The target is the ATP-dependent Clp protease adapter protein ClpS from Phycisphaerales.

Target sequence: MVTAAPRSKTDTRNRTKQPRLWHVILLDDDHHTYEYVIEMMMLVFAHSIERGFEIAETVDSEGRAICLTTHLELAELKREQMTSLGPDPRMEESAGPMTVLLEPADDGDDA

Starting nanobody, numbered sequentially along the chain: QVQLQESGGGLVQAGGSLRLSCAASGNISVLQKMGWYRQAPGKEREFVAAILESGFTVYADSVKGRFTISRDNAKNTVYLQMNSLKPEDTAVYYCASFGRRYWGQGTQVTVSS

All structures and outcomes described here are computed predictions, not experimental measurements.

## Variant 1: K33W

Binder residue K33, in CDR1, lies against the target's Y34. When K33W is introduced, the complex is predicted to be far weaker. The variant has no reliable docked structure, so its contacts cannot be read. A rigid indole may be a poor substitute for a slender, charged side chain beside the tyrosine ring. The starting design remains the running best.

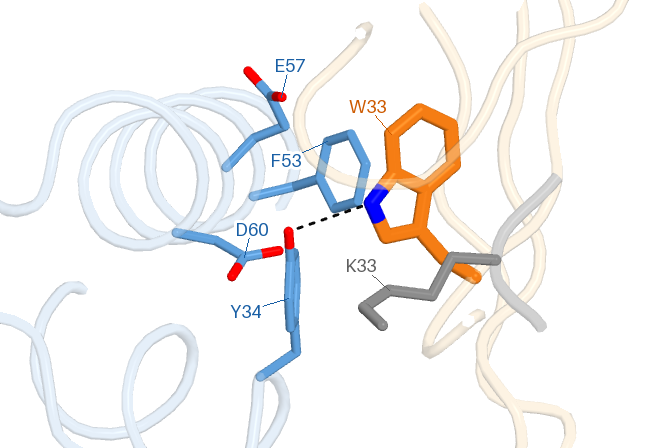
K33W near target residues Y34, F53, E57 and D60, with the old side chain in gray, the new one in orange and the target's residues in blue. Throughout, dashed lines are the polar contacts of just the one model drawn; the description keeps to bonds found in a majority of the models.

## Variant 2: S54N

In CDR2, the binder's S54 forms a hydrogen bond with the target's E35. One would expect the S54N variant, compared with the running best, to bind much more weakly. Again no dependable arrangement of the complex emerges. Asparagine can also donate hydrogen bonds, but its larger amide may not suit a site that accommodates a small hydroxyl. Serine stays.

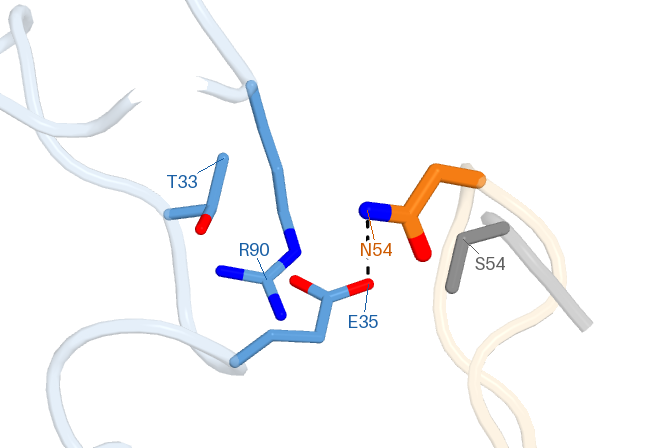
S54N with target residues T33, E35 and R90.

## Variant 3: I28T

The binder's I28, in CDR1, makes no lasting contact with the target. I28T is predicted to leave the binder holding the target more tightly. Threonine makes no lasting contact either, so the interface does not explain the gain, though a more polar residue might suit the loop itself. This variant becomes the running best.

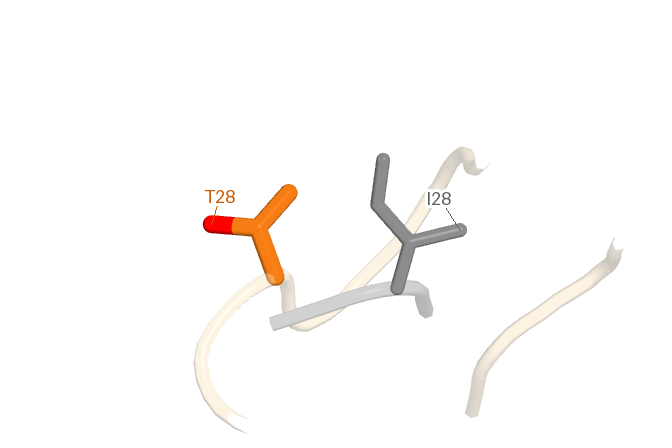
I28T, with no target residue close enough to be drawn.

## Variant 4: F98V

In CDR3, the binder's F98 rests against the target's Y34, F53 and E57. With F98V in place, the target is predicted to be engaged better than by the running best.

Valine keeps the contacts with both aromatic rings and withdraws from E57. That glutamate loses its salt bridge to the binder's R101, but gains hydrogen bonds from the binder's Y37 and G99 backbone, along with contact from R100. The smaller side chain probably gives polar partners access to the carboxylate while still covering the hydrophobic patch. F98V is carried forward alongside I28T.

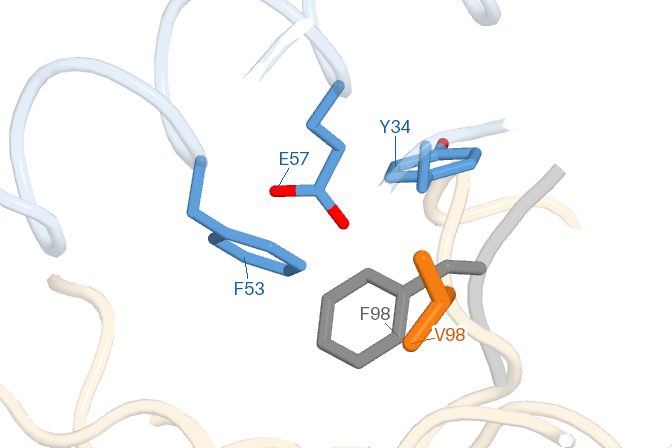
F98V with target residues Y34, F53 and E57.

## Variant 5: V98I

The binder's V98 now sits against the target's Y34 and F53. When V98I is introduced, the modelled complex is weaker. Isoleucine touches the same rings, so the contacts offer no clear explanation. The space may simply be too snug for an extra carbon, and valine is retained.

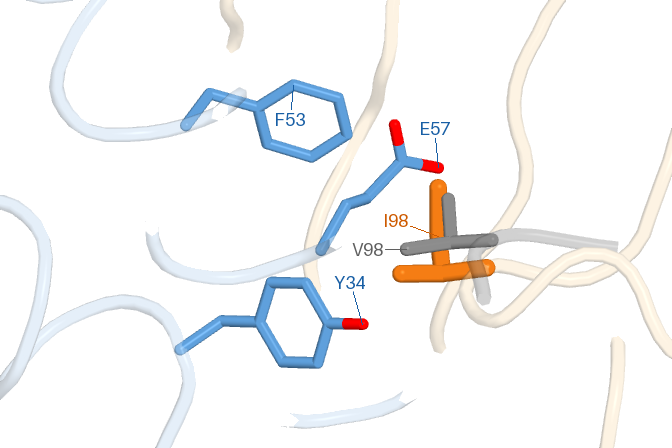
V98I with target residues Y34, F53 and E57.

## Variant 6: F56M and T57I

In the running best, CDR2 residue F56 leans on the target's I49, while its neighbor T57 has no persistent target contact. One would expect the variant with F56M and T57I to bind the target more tightly.

M56 spreads across the target's E35, I38, E39 and I49, and the binder's I57 just grazes I49. Elsewhere, the binder's L52 leaves the target's Y34, while the G99 backbone hydrogen bond and R100 packing against the target's E57 are lost. Flexible methionine plausibly follows this helical surface better than a flat ring, although the gain cannot be assigned to either change alone. Both enter the running best.

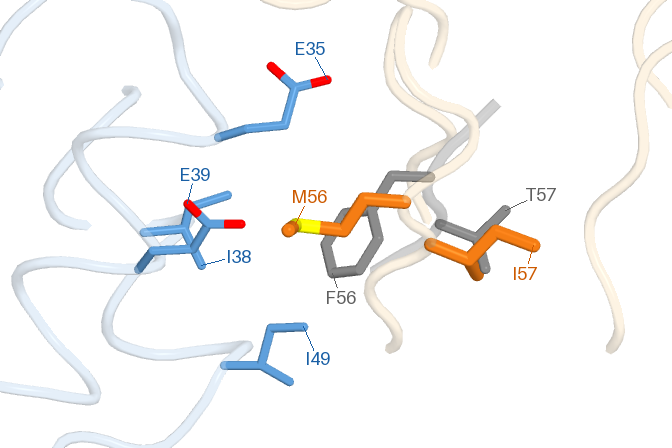
F56M and T57I with target residues E35, I38, E39 and I49.

## Variant 7: A50W and Y59K

The binder's A50 sits against the target's F53, and its Y59 only brushes the target's E50. Together, A50W and Y59K are predicted to leave the binder binding far less tightly. The complex cannot be modelled with confidence. Tryptophan could well collide with a ring that alanine already reaches, but the lysine may also contribute. Neither change is kept.

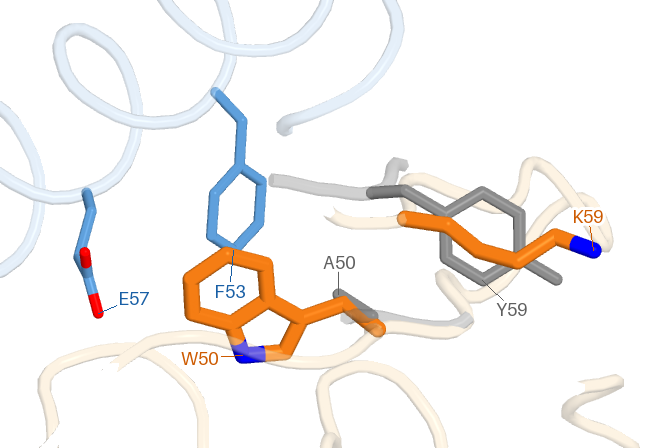
A50W and Y59K with target residues F53 and E57.

## Variant 8: M56Y and R100L

The binder's M56 covers the target's E35, I38, E39 and I49, and in the running best R100 forms a salt bridge with the target's E57. With M56Y and R100L in place, predicted engagement of the target is worse.

Y56 reaches only E35 and I38, and the binder's S54 loses its packing and backbone hydrogen bond with E35. L100 touches E57 but cannot pair with its charge, although the binder's G99 regains a backbone hydrogen bond there. Reduced coverage and the missing salt bridge are both plausible causes. The running best stands.

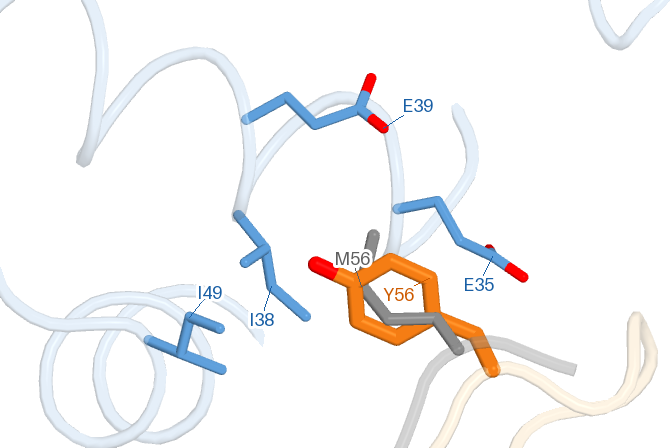
M56Y with target residues E35, I38, E39 and I49.

## Variant 9: G99H

CDR3 residue G99 lies at the fringe of the target's Y34, E57 and D60. When G99H is introduced, the computed complex is far weaker. Histidine meets D60, but the binder's K33 loses its hold on Y34. A side chain here may displace neighboring residues or restrict a backbone shape that glycine permits. The change is discarded.

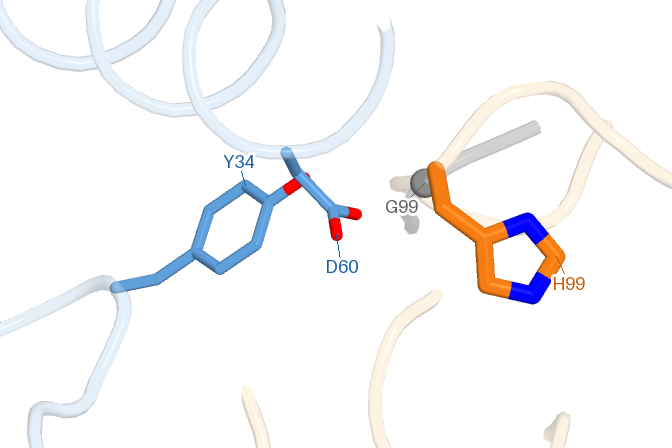
G99H with target residues Y34 and D60.

## Variant 10: S54K and G99M

The binder's S54 nestles against the target's E35, hydrogen bonding through both side chain and backbone, while G99 skims the target's Y34, E57 and D60. One would expect the variant with S54K and G99M to bind much more weakly than the running best.

K54 keeps the backbone bond and packing but loses the side-chain bond, and it touches the target's R90, another positive residue. M99 reaches the target's D60 and S61. The binder's L52 gains contact with the target's F53, while Y37 stops packing against E57. Either change could be responsible, since both positions have already responded badly to a larger residue. Both are dropped.

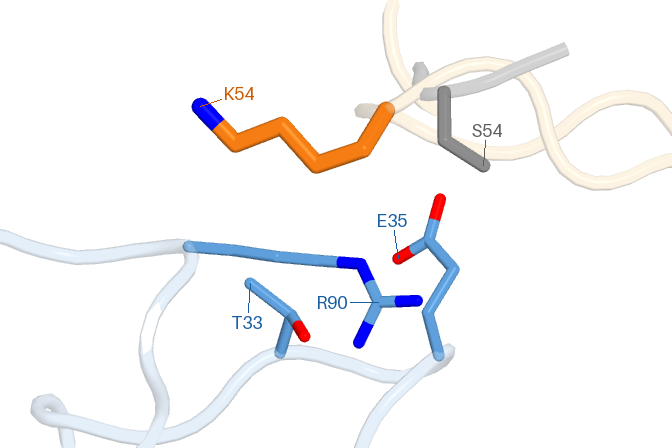
S54K with target residues T33, E35 and R90.

## Variant 11: K33T and S54T

Here the binder gives up K33, which contacts the target's Y34, and S54, which hydrogen bonds to the target's E35. K33T with S54T is predicted to leave the target far less tightly bound.

T54 preserves the bonds to E35 and also touches the target's R90, and the binder's V58 picks up the target's E50. T33, however, has no stable target contact. The short threonine's failure to reach Y34 is a likely cause, though a cost from the added methyl at position 54 cannot be excluded. The running best is unchanged.

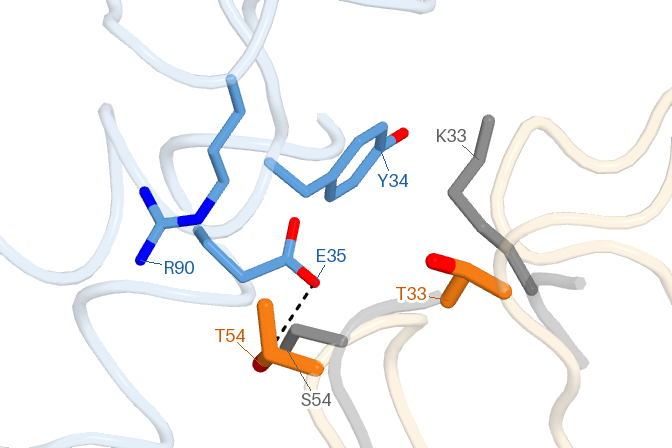
S54T and K33T with target residues Y34, E35 and R90.

## Variant 12: L52F

CDR2 residue L52 rests on the target's E35. With L52F in place, the target is expected to be engaged less well than by the running best. The ring touches the target's Y34, E35, I38 and F53, but the binder's K33 no longer packs against Y34, nor Y37 against E57. Phenylalanine seems to win its wider coverage at the expense of existing contacts, and leucine stays.

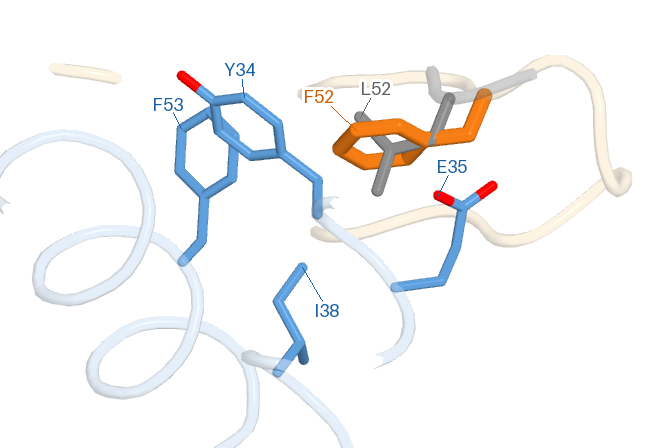
L52F with target residues Y34, E35, I38 and F53.

## Variant 13: Y59H and V98W

The binder's Y59 is in marginal contact with the target's E50, while V98 lies against the target's Y34 and F53. When Y59H and V98W are introduced, the predicted complex is much weaker.

H59 remains marginal. W98 loses F53 and only grazes the target's Y34 and D60. An indole too large for the valine site would agree with the results for phenylalanine and isoleucine, although histidine's share is unknown. Neither change is adopted.

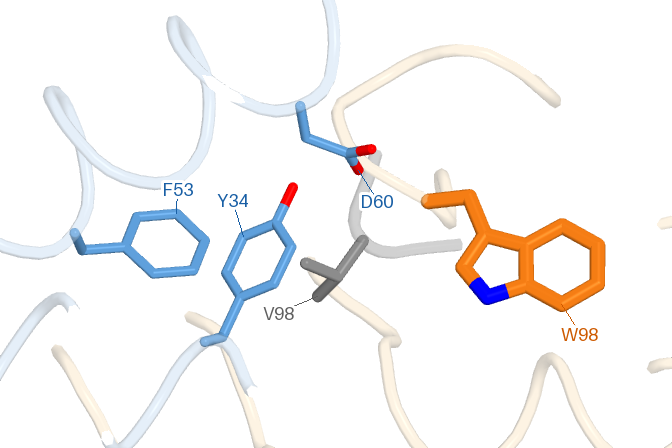
V98W with target residues Y34, F53 and D60.

## Variant 14: K33F

The binder's K33 still lies along the target's Y34. One would expect the K33F variant to bind far more weakly than the running best. Phenylalanine touches both Y34 and F53 of the target, but the binder's V98 loses F53. The ring may intrude on valine's space, and it also removes a positive charge facing an acidic surface. Lysine is retained.

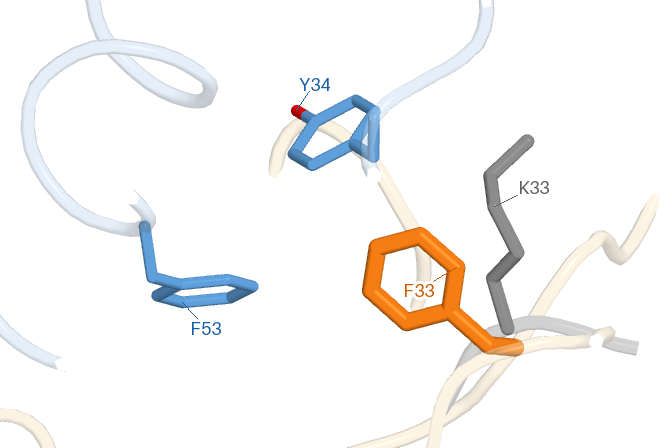
K33F with target residues Y34 and F53.

## Variant 15: Y59E and G99Y

The binder's Y59 lightly touches the target's E50, and G99 borders the target's Y34, E57 and D60. Y59E with G99Y is predicted to leave the binder holding the target much less tightly.

E59 stays at the edge of E50, bringing like charges near each other. Y99 meets D60, while the binder's K33 loses Y34 and Y37 loses its packing with E57. The resemblance to G99H suggests that bulk at position 99 disturbs its neighbors, though charge repulsion may add to the loss. Both changes are set aside.

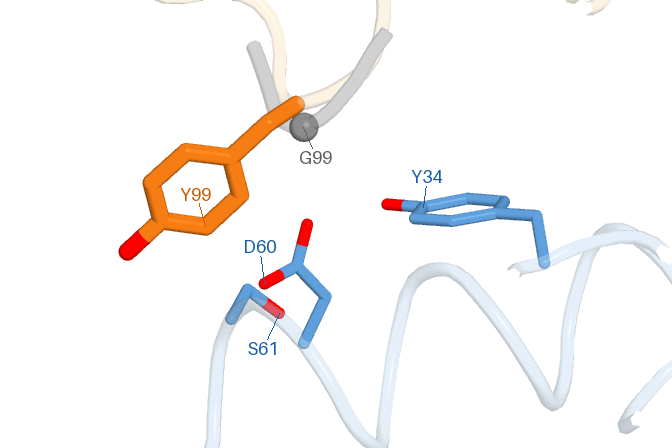
G99Y with target residues Y34, D60 and S61.

## Variant 16: K33R and V58L

The binder's K33 contacts the target's Y34, and CDR2 residue V58 sits on the target's I49 and F53. With K33R and V58L in place, modelled engagement is worse than with the running best.

Both new residues keep the old partners. The binder's K64 gains packing and a salt bridge with the target's E50, and G99 a backbone hydrogen bond with E57. Meanwhile the binder's M56 loses the target's E39, and D61 loses its backbone bond to E50. The larger side chains may shift the fit, but the contacts do not single out a cause. The running best is kept.

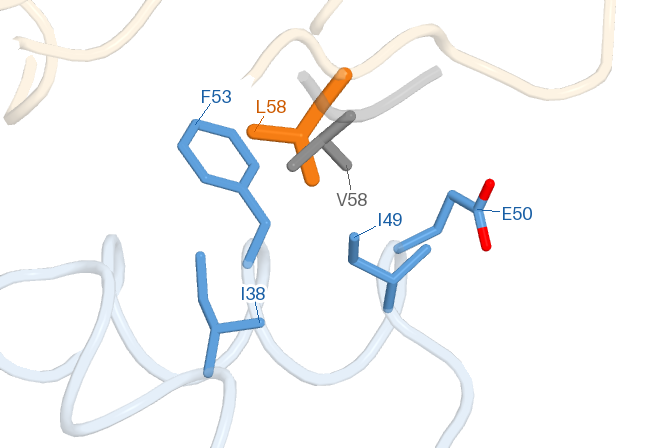
V58L with target residues I38, I49, E50 and F53.

## Variant 17: G99L

The binder's G99 has only glancing contact with the target's Y34, E57 and D60. When G99L is introduced, the complex is predicted to be weaker. Leucine presses against E57 and D60, and the binder's V58 gains the target's E50, but Y37 no longer packs against E57. A hydrophobic group is probably a poor partner for these carboxylates, and, like the other replacements here, it removes glycine's flexibility. Glycine stays.

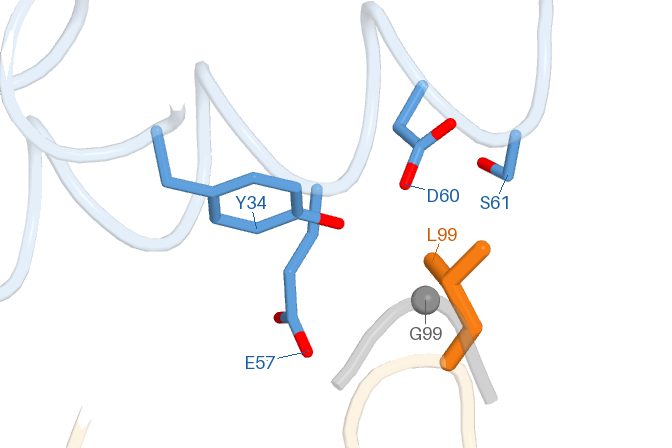
G99L with target residues Y34, E57, D60 and S61.

## What the predictions favor

The best design overall is variant 6, which carries I28T, F56M, T57I and F98V. Its interface is modelled with confidence, and it is predicted to bind far better than the starting nanobody.

Final sequence: QVQLQESGGGLVQAGGSLRLSCAASGNTSVLQKMGWYRQAPGKEREFVAAILESGMIVYADSVKGRFTISRDNAKNTVYLQMNSLKPEDTAVYYCASVGRRYWGQGTQVTVSS

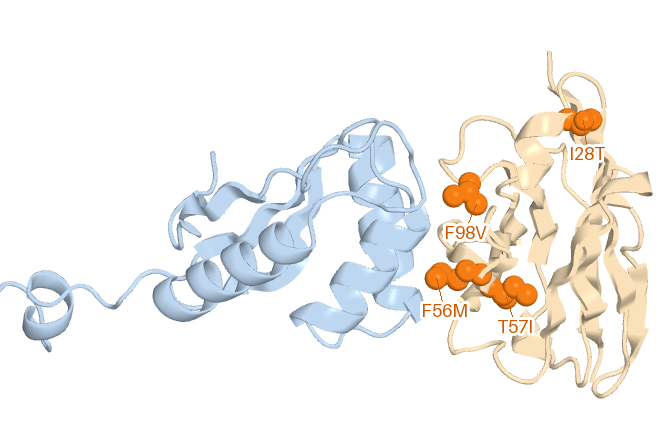
The whole final complex, with the target in pale blue, the binder in pale orange and the side chains that differ from the start as orange spheres.

The target presents a mostly helical face, with Y34, I38, I49 and F53 set among acidic residues. Against its aromatic rings, the predictions favor lysine at binder position 33 and a compact valine at 98. The binder's A50, V58 and framework F47 also cover the target's F53. Flexible M56 spans the surface from the target's E35 to I49, though its benefit is seen only together with I57. Away from the interface, threonine is preferred to isoleucine at binder position 28.

The target's glutamates mainly take polar partners. E35 accepts hydrogen bonds from the binder's small S54 and the backbone of the binder's E53, with L52 alongside. The target's E57 pairs with the binder's Y37 hydroxyl and R100 charge. Its E50 forms a hydrogen bond with the backbone of the binder's D61, despite their like charges.

Above all, the predictions argue against added bulk: aromatic rings at binder positions 33, 52 and 98, asparagine at 54, and every replacement tried for G99. Larger residues often reach more of the target while dislodging their neighbors, and the favored binder is one whose modest side chains let those neighboring contacts coexist.